Interviewer: The target is a BrnT family toxin from Pyrodictiaceae: MAACWYSLRVSRHARERMEERRVSLDEVLEALENPVQLVYDEEKDVYLALGVNDVAVVYAARGRVVEIVTVMRRGEYEALVGRLRGRRYRVVY

The starting binder is a nanobody: QVQLQESGGGLVQAGGSLRLSCAASGSISSRPIMGWYRQAPGKQRELVAAILSSGITVYANSVKGRFTISRDNAANTVYLQMNSLKPEDTAVYYCNVRQFSRGSPAESYWGQGTQVTVSS

Folding the sequences together gives this model.
């Protein structure tokens, strides 16, 4: 019987950004597990998780798969979220 | 404050199986990331598999479909079931626990390592 697992996928785009920003998979996992802020973008149906480590991870939950769509640094995240404020997003955490 | 004890390594022929265990003791948070890393001679340590408190699992591409990570939260123990072993899986396998305190980077704890040797 299949367990109730979710598998993590890292998109090609996200891998490219991780290399460009020197973001490790460990840092991505840490942001996913313990975000200091979690935002849901209702328009794109993605989550933005900001970790303590200045890494923000954008991910989509699609069935039993969590797909990392892209990563960014805190400054980029803050600029993006600032533009989303008052629109179709909500702070989840 | 966290002590890790790995077991289950050893010598096995290609195609065989091993099950690694790592028991964590001490001050363990409610939301640790638990995982297995490995390091072969002359290579950098690499992630093999990790499991988040939410149940999200991640695997290195080289082990997908052959290895399964699982955890027993009551026992603070993480397991790695390794099937269809290949000589290239030969390495020292390290248990890793990462846990968080508010406003601080994750604290990372490592086991001493257990040798896995896969002969052809």
């Amino acid at each position: 019987m299949a367990a109730c697992w979710y598998s993590l996928r890292v998109s090609r785009h996200a891998r490219e950004r991780m290399e460009e920003r020197r973001v490790s998979l460990d840092e991505v996992l840490e942001a996913l597990e313990n975000p200091v802020q979690l935002v849901y973008d209702e328009e794109k149906d993605v989550y933005l998780a900001l970790g303590v480590n200045d890494v923000a991870v954008v991910y989509a939950a699609r069935g039993r798969v969590v797909e990392i769509v892209t990563v960014m640094r805190r400054g980029e995240y803050e600029a993006l979220v600032g533009r989303l404020r008052g629109r179709r997003y909500r702070v989840v955490y | 404050q966290v002590q890790l004890q790995e077991s289950g390594g050893g010598l096995v022929q290609a195609g065989g199986s091993l099950r690694l265990s790592c028991a964590a003791s001490g001050s363990i948070s409610s939301r640790p990331i638990m995982g297995w890393y490995r390091q072969a001679p002359g290579k950098q340590r690499e992630l093999v598999a990790a499991i988040l408190s939410s149940g999200i699992t991640v695997y290195a591409n080289s082990v997908k479909g052959r290895f399964t990570i699982s955890r027993d939260n009551a026992a603070n123990t993480v397991y790695l079931q390794m099937n269809s072993l290949k000589p290239e899986d030969t390495a020292v396998y390290y248990c890793n626990v990462r846990q968080f305190s508010r406003g601080s980077p994750a604290e990372s704890y490592w086991g001493q390592g257990t040798q896995v040797t896969v002969s052809s």

Where do they meet?

Designer: Numbering sequentially along each chain, the target offers a helical face, with acidic D26, E30 and E33 beside hydrophobic L25, L29 and L32. All three binder CDRs and some framework residues contact it. CDR2 also pairs with the target strand running from Y6 to L8. Every structure and binding outcome here is a prediction, with no measurement behind it.

Interviewer: What does R31→D + G103→R do to affinity?

Designer: It sharply lowers predicted affinity. In CDR1, R31 forms a salt bridge with target E33, while G103 in CDR3 only grazes target V52. The mutant has no reliable pose. Aspartate may repel E33, but the two changes aren't separated.

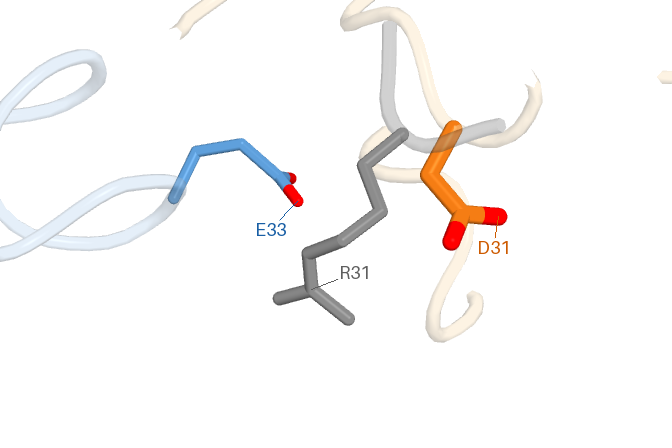
R31→D near target E33, overlaid on the parent's pose, with the old side chain gray, the new orange and the target blue. Here and below, any dashes link polar atoms that lie close in one sampled model; the text goes by what most predictions agree on, which may be fewer bonds.

Interviewer: Does I56→T tend to improve or spoil binding?

Designer: It is predicted to spoil it badly. I56 in CDR2 rests against target L8 and V66, and with threonine no convincing complex emerges. A smaller, polar side chain probably covers that hydrophobic patch poorly.

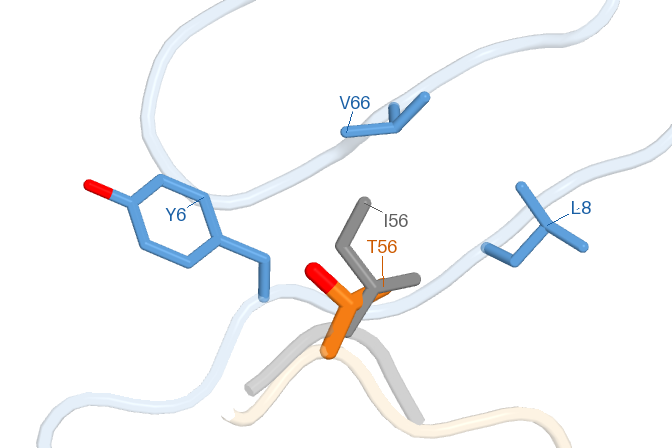
I56→T on the parent's pose, with target Y6, L8 and V66.

Interviewer: After G103→E + A106→H, does the binder attach better?

Designer: No, far less well in the model. Both sit in CDR3, where A106 lies against target E30 and G103 contributes little contact. The mutant's placement is uncertain. Histidine might crowd E30, or extra negative charge might suit this acidic face poorly.

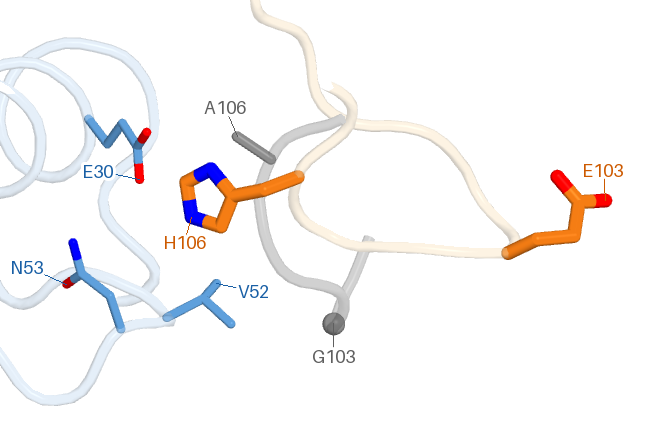
G103→E + A106→H on the parent's pose, with target E30, V52 and N53.

Interviewer: Does V58→R + F100→E weaken or strengthen the grip?

Designer: It greatly weakens the predicted grip. V58 in CDR2 touches target L8 and L29, and F100 in CDR3 covers target E30, E33 and N34. No dependable pose remains. Either a charge among leucines or an acid among acids could be responsible.

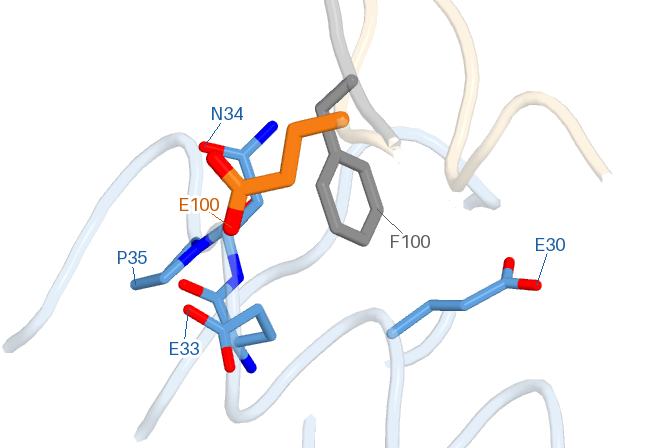
F100→E on the parent's pose, with target E30, E33, N34 and P35.

Interviewer: What is the expected outcome of I51→F + S53→E?

Designer: Probably much diminished binding. In CDR2, I51 contacts target W5, and S53 hydrogen-bonds to target E33 through both backbone and side chain. The mutant cannot be placed confidently. Glutamate plausibly repels E33, though the bulkier phenylalanine may also matter.

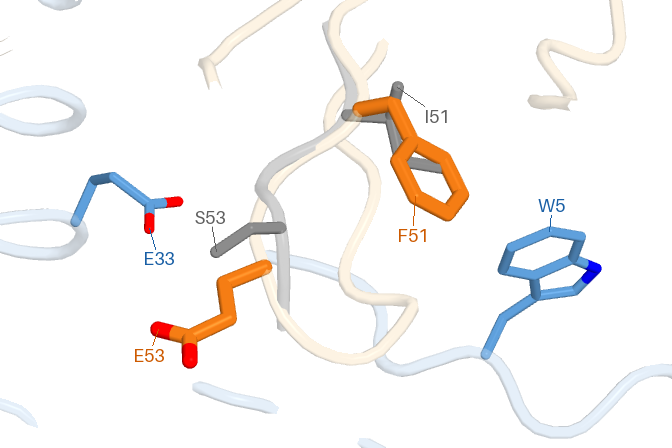
I51→F + S53→E on the parent's pose, with target W5 and E33.

Interviewer: What does I56→E do to affinity?

Designer: It lowers computed affinity steeply. The binder sits differently, with the glutamate forming a salt bridge to target R15 instead of covering target L8 and V66. As with threonine, the likely cost is lost hydrophobic contact.

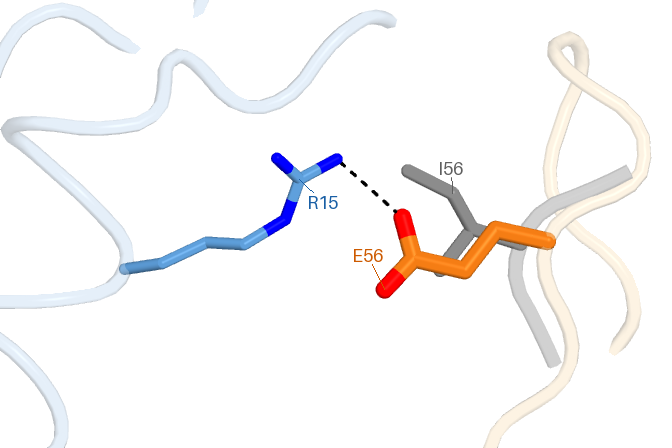
I56→E with target R15, the parent overlaid on the mutant's pose.

Interviewer: Does S53→R + R98→M improve or spoil binding?

Designer: It is expected to spoil it severely. R98 in CDR3 makes salt bridges to target D26 and E30, which methionine cannot do, and arginine is far larger than the serine beside target E33. With no trustworthy pose, either explanation remains open.

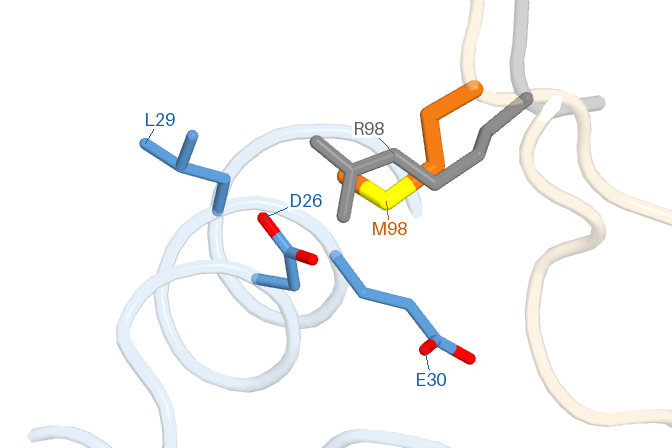
R98→M with target D26, L29 and E30.

Interviewer: After T57→R, does the binder attach better?

Designer: No, it is predicted to attach about as before, so the parent stays. This CDR2 position keeps its backbone pairing with target Y6 and L8 and still touches target W5. An additional hydrogen bond to Y6 disappears, as does binder I51's contact with W5. Backbone pairing presumably makes the position tolerant.

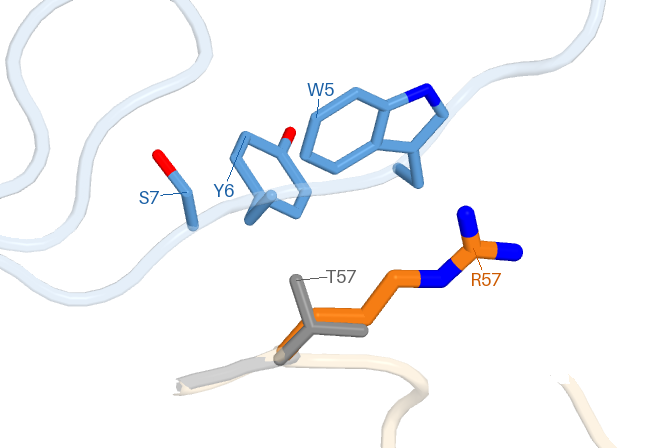
T57→R with target W5, Y6 and S7.

Interviewer: Does S53→N weaken or strengthen the grip?

Designer: It weakens the modelled grip. The backbone hydrogen bond to target E33 survives, but the side-chain bond goes. Serine's short hydroxyl seems better placed for that glutamate than a longer amide.

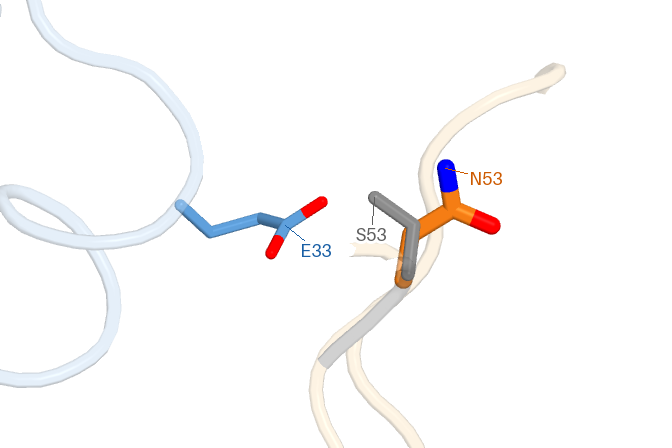
S53→N with target E33.

Interviewer: What is expected from S54→F + R98→H?

Designer: Probably far weaker binding, and there is no credible pose. S54 in CDR2 only brushes target E33. Histidine is shorter than arginine and mostly neutral, so it is unlikely to bridge target D26 and E30, but the phenylalanine could share the blame.

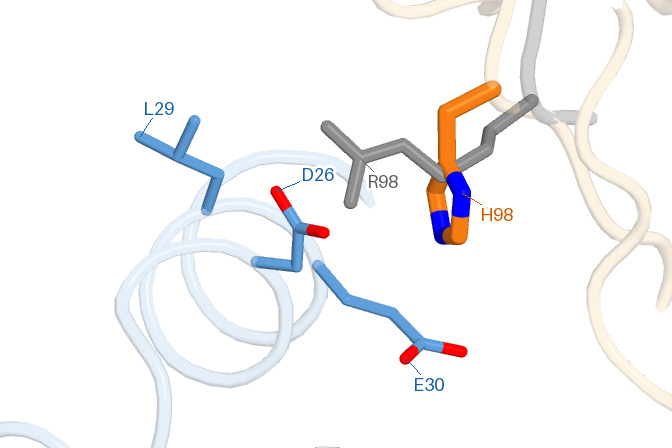
R98→H with target D26, L29 and E30.

Interviewer: What does T57→S + F100→L do to affinity?

Designer: Nothing meaningful. Predicted affinity holds steady, and neither change is kept. Serine preserves threonine's hydrogen bonds but leaves target W5. Leucine retains target N34 while giving up E30 and E33, suggesting those contacts of the ring are dispensable.

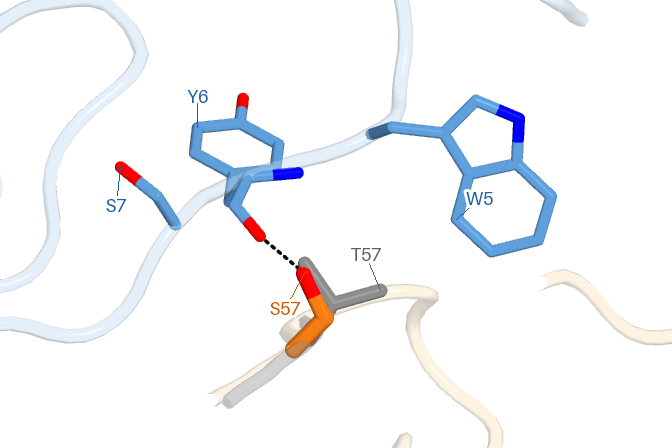
T57→S with target W5, Y6 and S7.

Interviewer: Does P32→H tend to improve or spoil binding?

Designer: It improves predicted binding, and this mutant becomes the parent. Proline in CDR1 hardly reaches target E33, whereas histidine makes a backbone hydrogen bond to it, plausibly using the amide hydrogen that proline lacks. The gain comes even though binder R31 loses its salt bridge to E33.

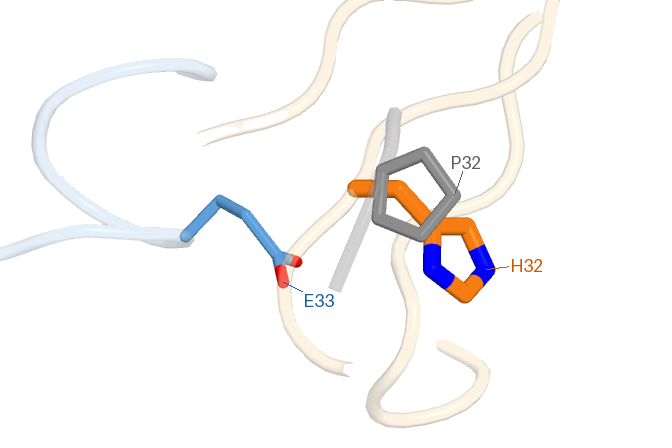
P32→H with target E33.

Interviewer: After I33→R + V58→F, does the binder attach better than this parent?

Designer: No, far less well by prediction. I33 in CDR1 spans target L29, E30 and E33. Arginine keeps only L29 and pairs with target D26, while binder R98 loses its own bridge to D26. Phenylalanine keeps target L8 but trades L29 for L25, and binder L52 loses L29 too. The larger side chains seem to disturb their neighbors.

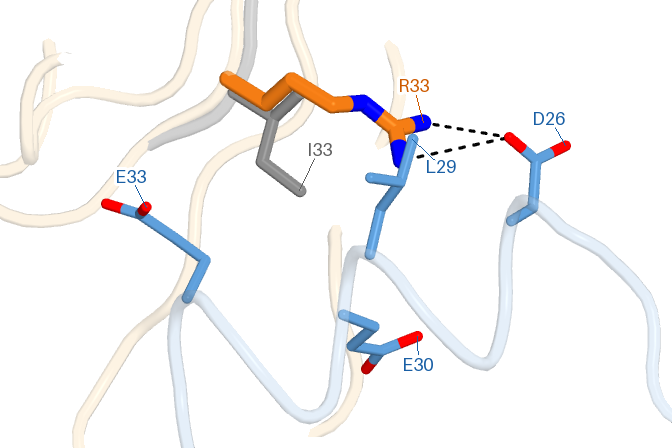
I33→R with target D26, L29, E30 and E33.

Interviewer: Does L52→A + I56→K weaken or strengthen the grip?

Designer: It weakens the computed grip. In the parent's CDR2, L52 meets target L29 and E33, and I56 meets target L8 and V66. The mutant docks differently, with alanine against target V52 and lysine skimming target V52 and N53. Removing two hydrophobic anchors probably allows the shift.

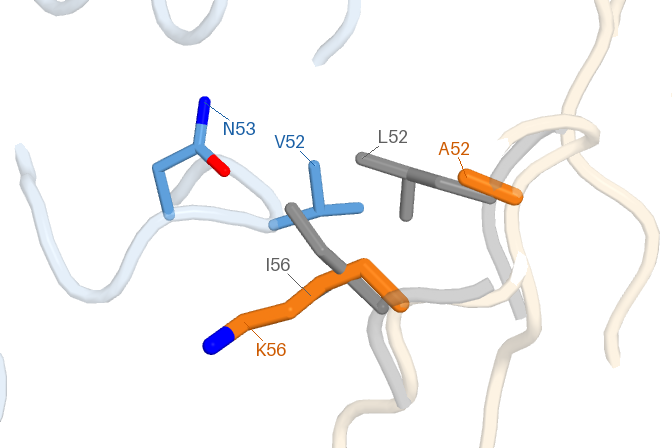
L52→A + I56→K with target V52 and N53, the parent overlaid on the mutant's pose.

Interviewer: What is the expected outcome of T57→Y + G103→R?

Designer: Probably improved binding, and both changes enter the parent. Tyrosine keeps the backbone pairing and extends the packing from target W5 to Y6 and S7. The new arginine finds no lasting partner, and binder R102 loses contact with target Y93. The contacts point toward tyrosine, but its effect isn't isolated.

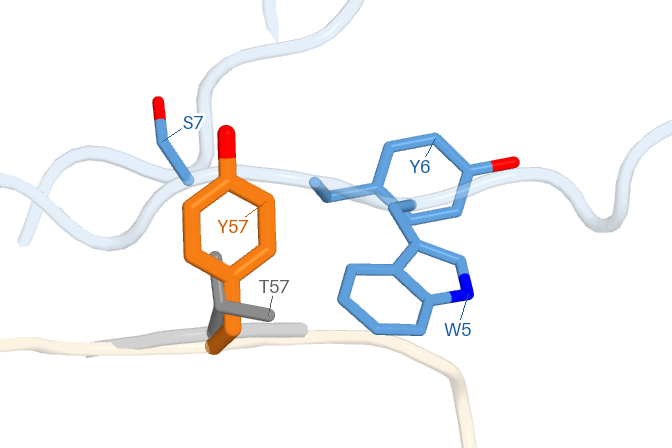
T57→Y with target W5, Y6 and S7.

Interviewer: What does L52→V do to affinity?

Designer: It lowers predicted affinity greatly. In this parent, leucine reaches target L29, L32 and E33. Valine touches only E33, and binder S53 loses its backbone hydrogen bond there. Length apparently matters as well as hydrophobicity.

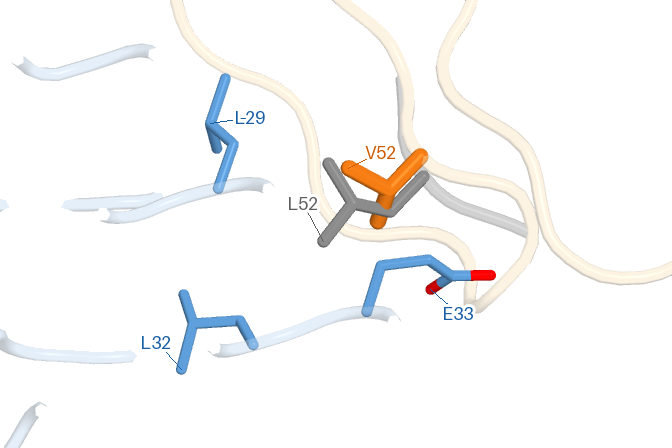
L52→V with target L29, L32 and E33.

Interviewer: Which design comes out best overall?

Designer: The one carrying P32→H + T57→Y + G103→R, predicted to bind far better than the start: QVQLQESGGGLVQAGGSLRLSCAASGSISSRHIMGWYRQAPGKQRELVAAILSSGIYVYANSVKGRFTISRDNAANTVYLQMNSLKPEDTAVYYCNVRQFSRRSPAESYWGQGTQVTVSS

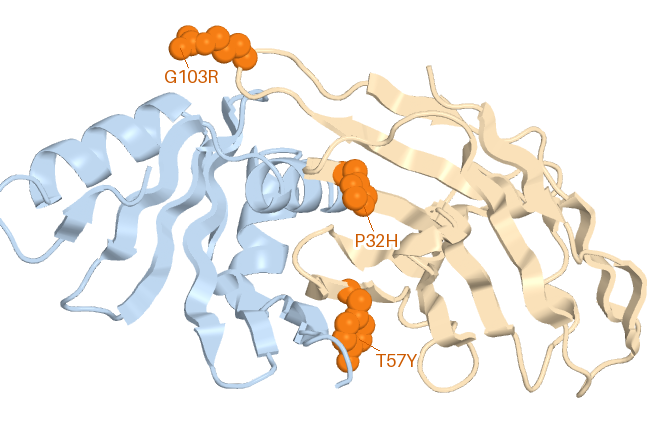
The final complex, with the target pale blue, the binder pale orange and the side chains of H32, Y57 and R103 as orange spheres.

Interviewer: What does this target want from a binder?

Designer: The predictions favor well-placed partners for its acids: binder R98 bridging target D26 and E30, Y37 hydrogen-bonding to D26, and a small S53 and the H32 backbone engaging target E33. They also favor hydrophobic cover, with binder I33, L52 and V58 around target L29, and binder I56 over target L8 and V66. Binder position 57 pairs with the target strand through its backbone and accepts varied side chains, with tyrosine packing most widely.

They argue against shortening binder L52, enlarging S53 or making position 56 polar. Less certainly, because those changes come in pairs, they also disfavor replacing R98, crowding positions 33 and 58, and adding acids opposite the acidic helix.